A loop proline, sitting directly after a cysteine, is the landmark of this site on a 4Fe-4S ferredoxin-type domain-containing protein from Thermococci. Nearby lies a glycine-rich stretch, where the lack of side chains leaves the backbone open to a partner. The binder is a helical minibinder of 76 residues. All structures and outcomes here are computed predictions, untested by experiment.

Target sequence: MTTLLFLMKIKYSEGREMKKIKVLVNEDKCYLCGGCAGVCPALAIRVSSSWQFFEDKCISCMICIKACPVGALSYEEVAQ

Starting binder sequence: SRYEEIWLRNALRLLDNTDRVRSGRATIEEARRLLADFRRARREVADDDDEDAREMGLNFANLARVMLLLVRAQQG

Backbone model:
Amino acid sequence: MTTLLFLMKIKYSEGREMKKIKVLVNEDKCYLCGGCAGVCPALAIRVSSSWQFFEDKCISCMICIKACPVGALSYEEVAQ
Amino acid sequence: SRYEEIWLRNALRLLDNTDRVRSGRATIEEARRLLADFRRARREVADDDDEDAREMGLNFANLARVMLLLVRAQQG
């Protein structure tokens, strides 16, 4: 695990530690710009002709949701 | 490492600018500067062996372009 992933887990997961999330996209709002994929420290999002999410890579930091300028992303908690 | 430093610096700026765009506080000058900075950051990683780093640079520049378009629409 890289130093970047460790730091991001500490900084952006505080207060919501141990919860697993699934990130959701509103395709009507999404511009497919790739910003969320670029900010994801775990590379859990890929944007090409469609928006893809890899739940098994996600560290639940919610950075992608904060990075979307049109608010196309949301989340739901998943059972563990 | 160098790409981790660039990522941390640019990602935090991106998050701050996104918040300002969504709240209507961003200006055209700020959005233009962000785009110029992210295009420069993309060039810094253009020859990096790490494909994820190169894709990150492209994605940041594309997001900055979208934010400039949104800010211009808000102020038009």

The binder approaches with helices 1 and 3, both of which reach that proline, the target's Pro69. Helix 3 also runs along the target's Gly34, Gly35 and Gly38. Every change is in the binder, and each mutant is made from the best design so far and compared with it.

Problem: Does the p.Leu8Ala/p.Phe60Tyr mutant bind the target less or more avidly than the starting design in the prediction?

Solution: More avidly, as predicted here, and both changes carry forward. In helix 3, Phe60 rests against the target's Gly38 and Val39; Tyr60, with its added hydroxyl, gives up Val39 but hydrogen-bonds to the Gly38 backbone. In helix 1, Ala8 loses leucine's contact with target Leu4, as do binder Glu4 and Trp7. The new bond may explain the gain, though neither change is tested alone.

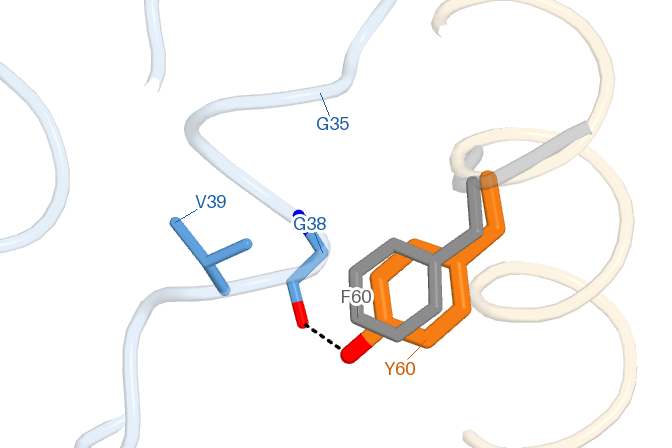
The p.Phe60Tyr change beside target Gly35, Gly38 and Val39, with the old side chain gray, the new one orange and target residues blue. Here and below, any dashes link polar atoms that lie close in one sampled model; the discussion ignores those that don't recur across predictions.

Problem: Should p.Val66Phe go into affinity maturation?

Solution: No; it is predicted to undermine binding. Val66 in helix 3 touches the target's Tyr31, while phenylalanine also reaches Cys33, Pro69 and Val70. Binder Leu14 gains target Val39, but binder Asn62 loses Cys33. The ring may crowd its neighbours, so touching more of the target need not mean fitting it better.

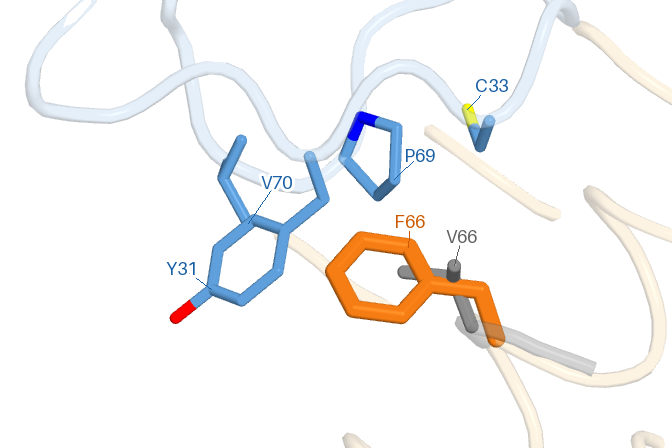
The p.Val66Phe change with target Tyr31, Cys33, Pro69 and Val70.

Problem: Which is predicted to bind more strongly, p.Asn59Gln/p.Tyr60Glu or the best design so far?

Solution: The best design so far. Glu60 still touches the target's Gly38 but loses tyrosine's hydrogen bond, while Gln59 stays on Gly34 and bonds to the Gly38 backbone itself. Binder Tyr3 lets go of target Cys40 and Leu43, and binder Arg22 loses its bond to target Cys68. A charge against this uncharged surface is plausibly costly, but either change could be responsible.

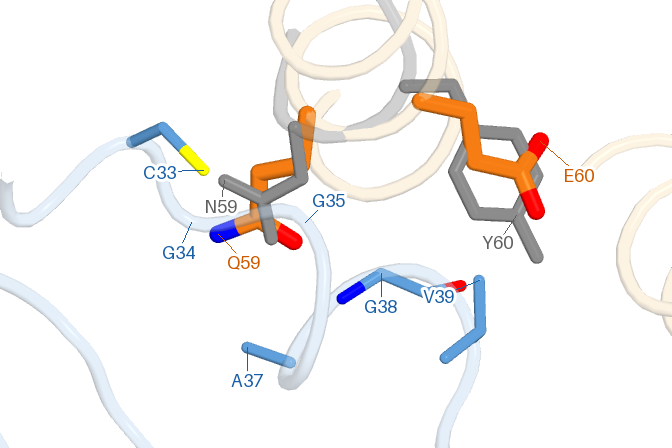
The p.Asn59Gln/p.Tyr60Glu changes with target Gly34, Gly38 and their neighbours.

Problem: Would the p.Ala8Asn/p.Leu70Ile mutant bind better or worse than the best design so far?

Solution: Neither; modelled binding is about the same, and the changes are not kept. Binder position 8 makes no lasting target contact with either residue. In helix 3, Ile70 covers the target's Pro69 and Val70 just as its isomer leucine does.

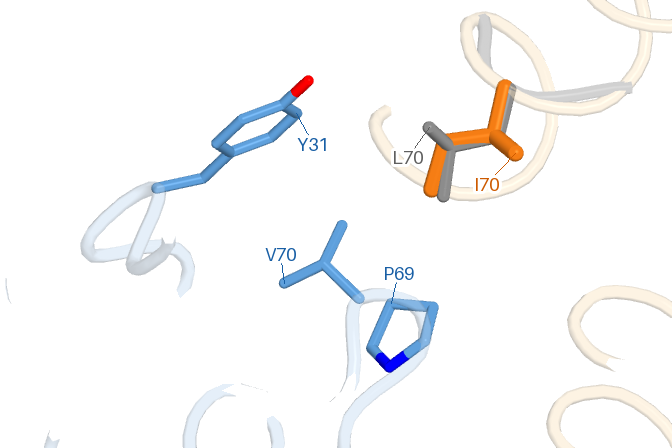
The p.Leu70Ile change with target Tyr31, Pro69 and Val70.

Problem: Is the p.Phe38Met mutant worth pursuing for binding?

Solution: Yes, it is predicted to bind far better, and it becomes the best design so far. Neither phenylalanine nor methionine at this helix 2 position stays in touch with the target. Elsewhere, binder Asp52 gains target Leu43 and binder Tyr3 loses its bond to target Cys40. These contacts do not explain so large a gain; perhaps flexible methionine lets the helices settle differently.

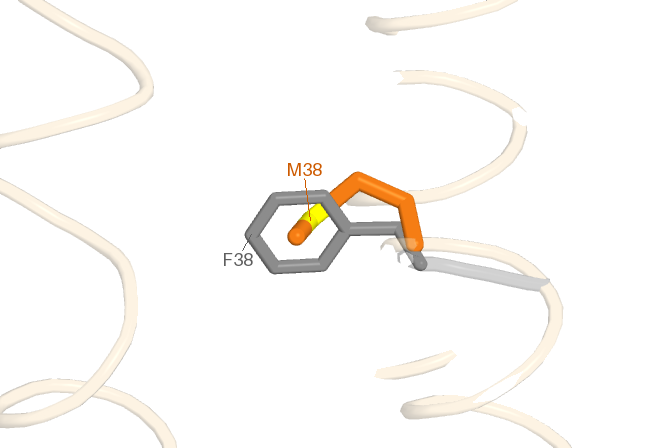
The p.Phe38Met change, with no target residue close enough to draw.

Problem: Can you tell whether p.Leu14Thr/p.Tyr60Phe is expected to bind less or more avidly than the best design so far?

Solution: Far less avidly, by prediction. Position 14 in helix 1 only grazes the target's Val39, before and after. Phe60 regains Val39 but, lacking a hydroxyl, forfeits the bond to target Gly38. That loss may matter, as may threonine's poorer fit to a helix, and this pair cannot separate them.

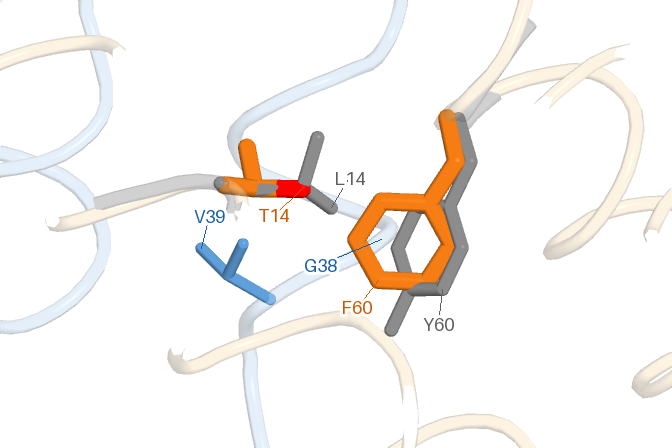
The p.Leu14Thr/p.Tyr60Phe changes with target Gly38 and Val39.

Problem: Should p.Trp7Phe/p.Val66Gln be carried forward?

Solution: No; the pair greatly undermines computed binding. Trp7 in helix 1 lies against the target's Leu4, Leu5, Val39 and Pro41 and hydrogen-bonds to the Val39 backbone. Phenylalanine, smaller and without a ring NH, loses that bond and Leu5. Gln66 still meets target Tyr31, but with a polar side chain. Either change could do the damage.

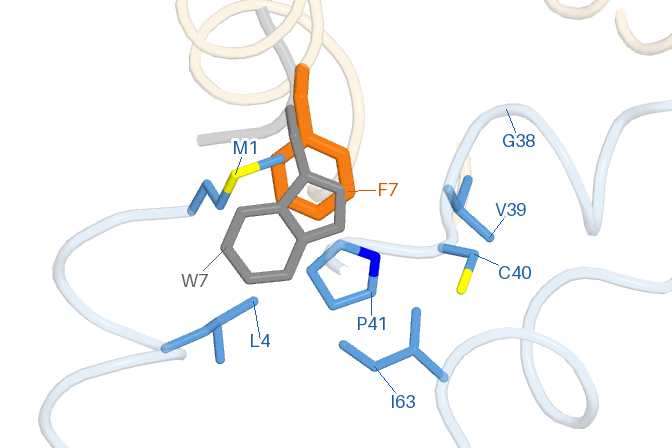
The p.Trp7Phe change with target residues including Leu4, Val39 and Pro41.

Problem: Rank p.Leu63Gln against the best design so far: which has the stronger predicted binding?

Solution: The best design so far, by a wide margin. Leu63 in helix 3 sits among the target's Cys33, Gly35 and Pro69, bridging the glycine-rich stretch and the proline loop. Glutamine loses Pro69 and bonds to the backbone of target Ala67, while binder Leu70 gains target Tyr31. The new bond apparently cannot repay burying an amide in a nonpolar spot.

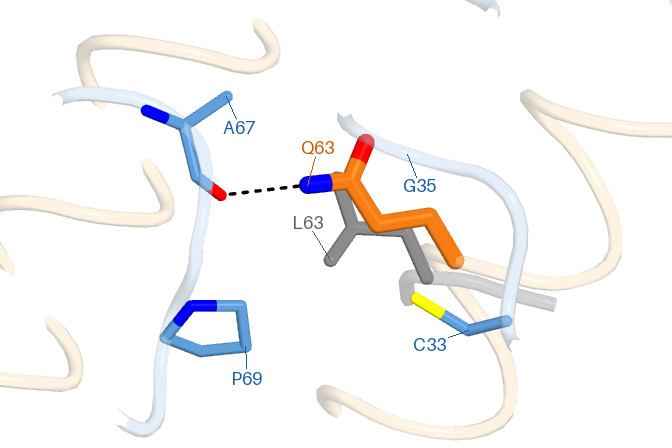
The p.Leu63Gln change with target Cys33, Gly35, Ala67 and Pro69.

Problem: Would p.Ala8Glu/p.Leu58Ala bind the target better or worse?

Solution: About the same, the prediction says, so neither change is kept. Glu8 reaches the target's Thr2, which alanine does not, while binder Glu4 loses target Leu5. Position 58 in helix 3 has no persistent target contact either way. Both positions seem peripheral.

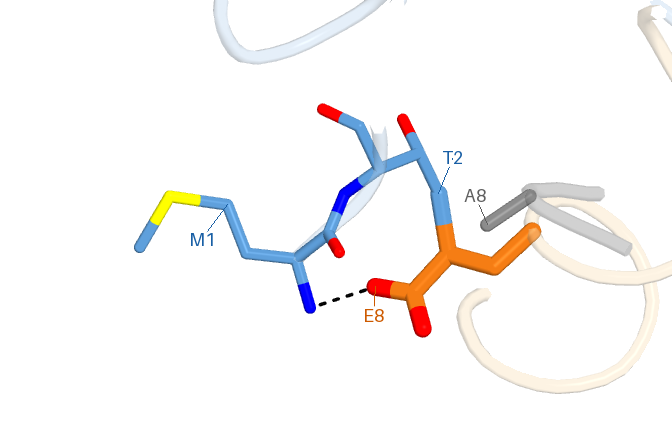
The p.Ala8Glu change with target Met1 and Thr2.

Problem: Is the p.Leu63Ser mutant worth pursuing?

Solution: No, it is expected to bind worse. Ser63 forms a backbone-to-backbone hydrogen bond with the target's Cys33, but leucine's close fit against Cys33, Gly35 and Pro69 is gone. Binder Leu14, Leu15 and Asn62 make new contacts with target Gly35, Val39 and the Cys33 backbone, respectively, without making up the difference. Serine is probably too small and polar to fill the space.

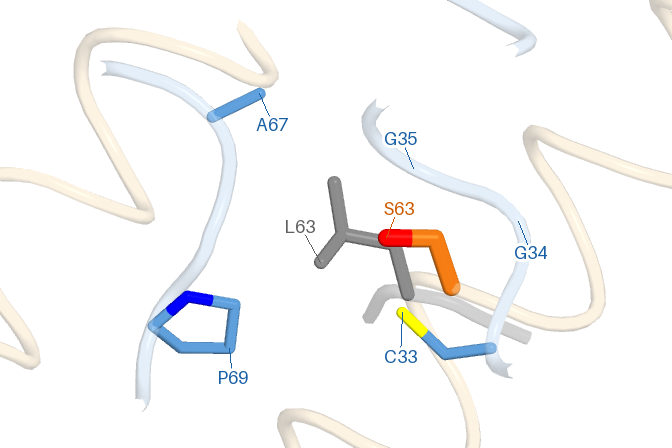
The p.Leu63Ser change with target Cys33, Gly34, Gly35, Ala67 and Pro69.

Problem: Is p.Tyr3Ala/p.Leu63Lys predicted to bind less or more avidly than the best design so far?

Solution: Far less avidly, as modelled. Ala3 in helix 1 loses tyrosine's contact with the target's Leu43. Lys63, like glutamine, trades target Pro69 for a bond to the Ala67 backbone. Binder Thr18 loses its own bond to Ala67 and binder Met56 leaves target Gly38, although binder Asn62 gains bonds to the backbone of target Leu32 and Cys33. A buried charge is a likely cost, and the missing tyrosine may add to it.

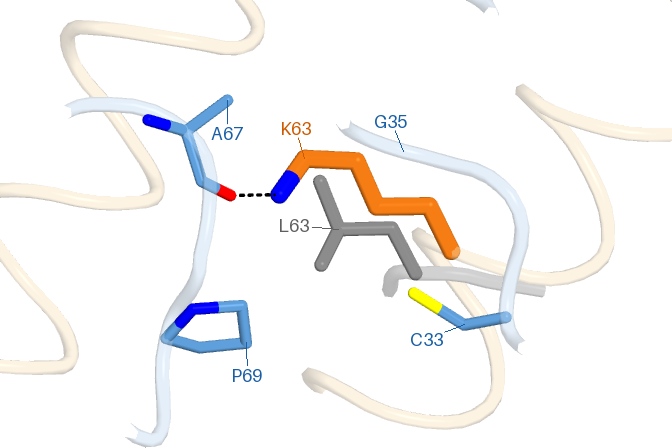
The p.Leu63Lys change with target Cys33, Gly35, Ala67 and Pro69.

Problem: Should p.Ala11Val/p.Ala53Val go into affinity maturation?

Solution: Yes; the pair is predicted to boost binding, and both changes join the best design so far. Val11 in helix 1 reaches the target's Val39, where alanine falls short. Position 53 in helix 3 still has no lasting target contact. Binder Tyr3 recovers its bond to target Cys40, while binder Met56 eases off target Gly38. The new hydrophobic contact is a reasonable explanation, though Val53 could help indirectly.

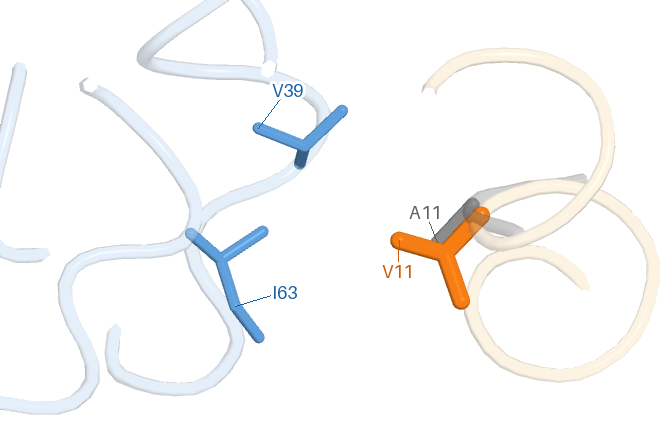
The p.Ala11Val change with target Val39 and Ile63.

Problem: Which ranks higher for predicted binding, p.Leu15Pro/p.Glu51Asp or the best design so far?

Solution: The best design so far, and the gap is large. Leu15 in helix 1 spans the target's Ile63, Lys66 and Ala67; proline keeps only Lys66, though binder Leu14 gains target Val39. In helix 3, Asp51 loses glutamate's faint touch on target Arg46. Proline is the likelier culprit, since it also lacks the backbone NH that a helix needs, but it is not tested alone.

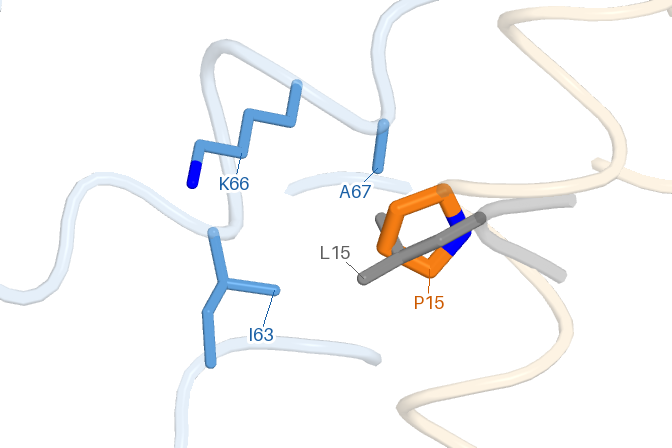
The p.Leu15Pro change with target Ile63, Lys66 and Ala67.

Problem: Would the p.Met56Gln/p.Tyr60Phe mutant bind better or worse than the best design so far?

Solution: Neither; computed binding is about the same, and Met56 and Tyr60 stay. Phe60 again exchanges the bond to the target's Gly38 for contact with Val39. This time Gln56 in helix 3 bonds to the backbone of Gly38, a residue methionine only brushes, and binder Tyr3 does too. These bonds may compensate, although the one from Gln59 does not rescue the earlier Glu60 mutant.

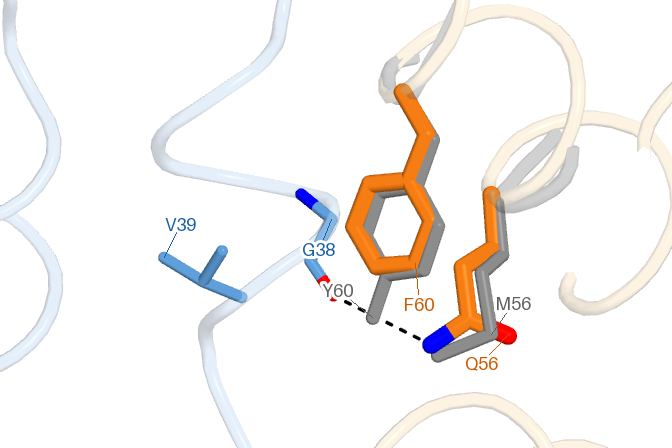
The p.Met56Gln/p.Tyr60Phe changes with target Gly38 and Val39.

Problem: Is p.Leu15Ile/p.Val21Gly worth pursuing for binding?

Solution: No, it is predicted to bind far worse. Beforehand, Leu15 rests on the target's Ile63, Lys66 and Ala67, and Val21 skims target Pro69. The mutant cannot be placed reliably on the target, so there are no new contacts to interpret. Isoleucine's branching near the backbone and glycine's flexibility could each unsettle helix 1.

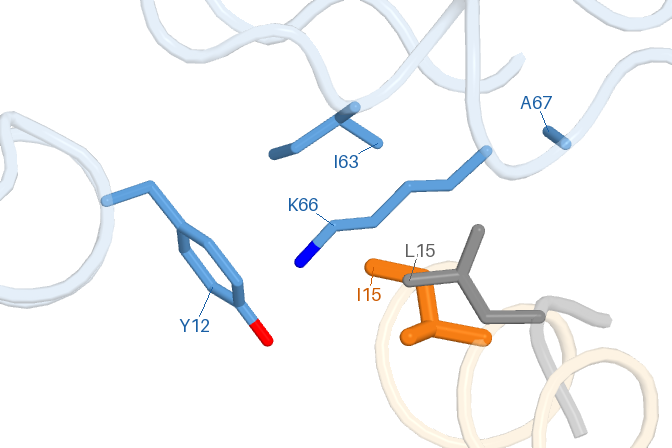
The p.Leu15Ile change with target Tyr12, Ile63, Lys66 and Ala67.

Problem: Should p.Ala41Thr be carried forward?

Solution: It is optional; predicted binding seems unaffected, and alanine stays. Neither residue at this helix 2 position engages the target steadily, and the binder appears to accommodate the slightly larger side chain.

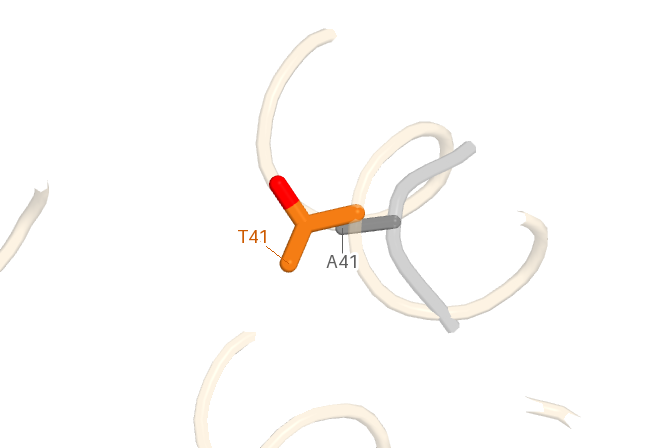
The p.Ala41Thr change, with no target residue near enough to show.

Problem: Rank p.Arg13Lys/p.Leu63Trp against the best design so far: which is expected to bind more strongly?

Solution: The best design so far, by a long way. Position 13 in helix 1 keeps its charge and stays clear of the target. Trp63 touches the target's Cys33 and Gly35 and adds a backbone-to-backbone bond with Cys33, but loses Pro69. Binder Asn59 loses its bond to target Gly34, while binder Leu14 gains target Gly35, Val39 and Ala67. The bulky ring probably distorts the fit, though a contribution from Lys13 cannot be excluded.

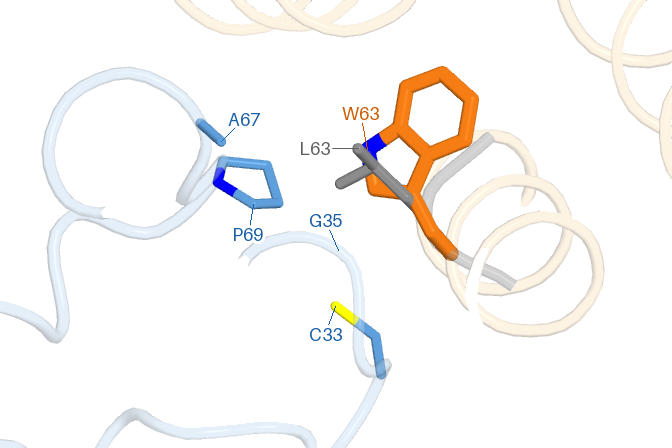
The p.Leu63Trp change with target Cys33, Gly35, Ala67 and Pro69.

Problem: Would the p.Asn62Met mutant bind the target better or worse?

Solution: Neither; it is modelled as about the same, and Asn62 stays. Both residues lean on the target's Cys33 from helix 3, which suggests that this position accepts a polar or a nonpolar side chain.

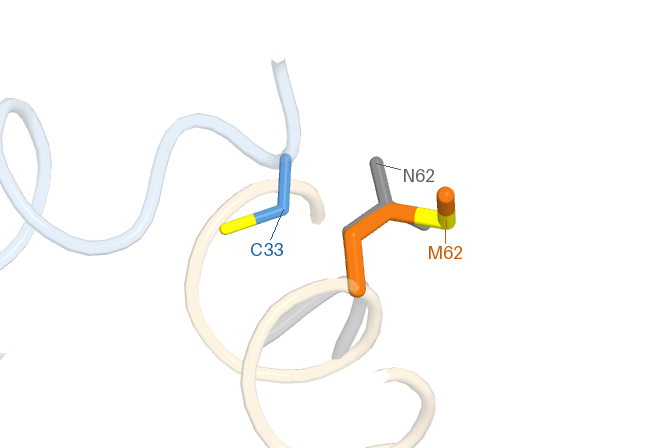
The p.Asn62Met change with target Cys33.

The best design overall carries p.Leu8Ala/p.Ala11Val/p.Phe38Met/p.Ala53Val/p.Phe60Tyr. It is predicted to bind far better than the start, and its interface is modelled with confidence.

Final binder sequence: SRYEEIWARNVLRLLDNTDRVRSGRATIEEARRLLADMRRARREVADDDDEDVREMGLNYANLARVMLLLVRAQQG

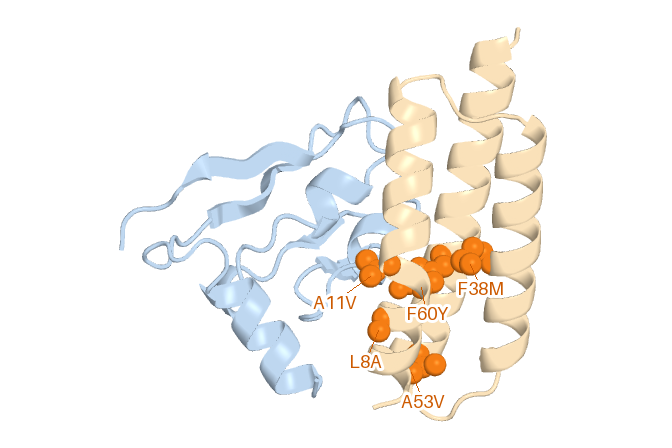
The whole final complex, with the target pale blue, the binder pale orange and side chains that differ from the start as orange spheres.

The predictions favor a binder that fits nonpolar side chains closely to this target and hydrogen-bonds to its exposed backbone. The clearest preference is for binder Leu63, between the target's Cys33, Gly35 and Pro69: every replacement tried loses the proline, and every mutant carrying one falls behind. Paired changes give less direct support to binder Leu15 against target Ile63, Lys66 and Ala67, to Trp7 and Val11 at target Val39, and to a neutral hydrogen-bond donor such as Tyr60 at target Gly38.

Around these, binder Thr18, Arg22, Met67 and Leu70 surround the target's Pro69, with Thr18 and Arg22 bonding to the neighbouring backbone. Binder Tyr3 and Asn59 bond to the backbone of target Cys40 and Gly34, and binder Glu55 forms a salt bridge with target Arg46. The predictions also favor compact Val66 beside target Tyr31 and, away from the interface, methionine over phenylalanine at binder position 38.

The binder tolerates the changes tried at positions 8, 41, 58, 62 and 70. The predictions argue against polar, charged or oversized residues at its position 63, a phenylalanine at 66, and changes likely to disturb helix 1 around Leu15, even when they bring new contacts.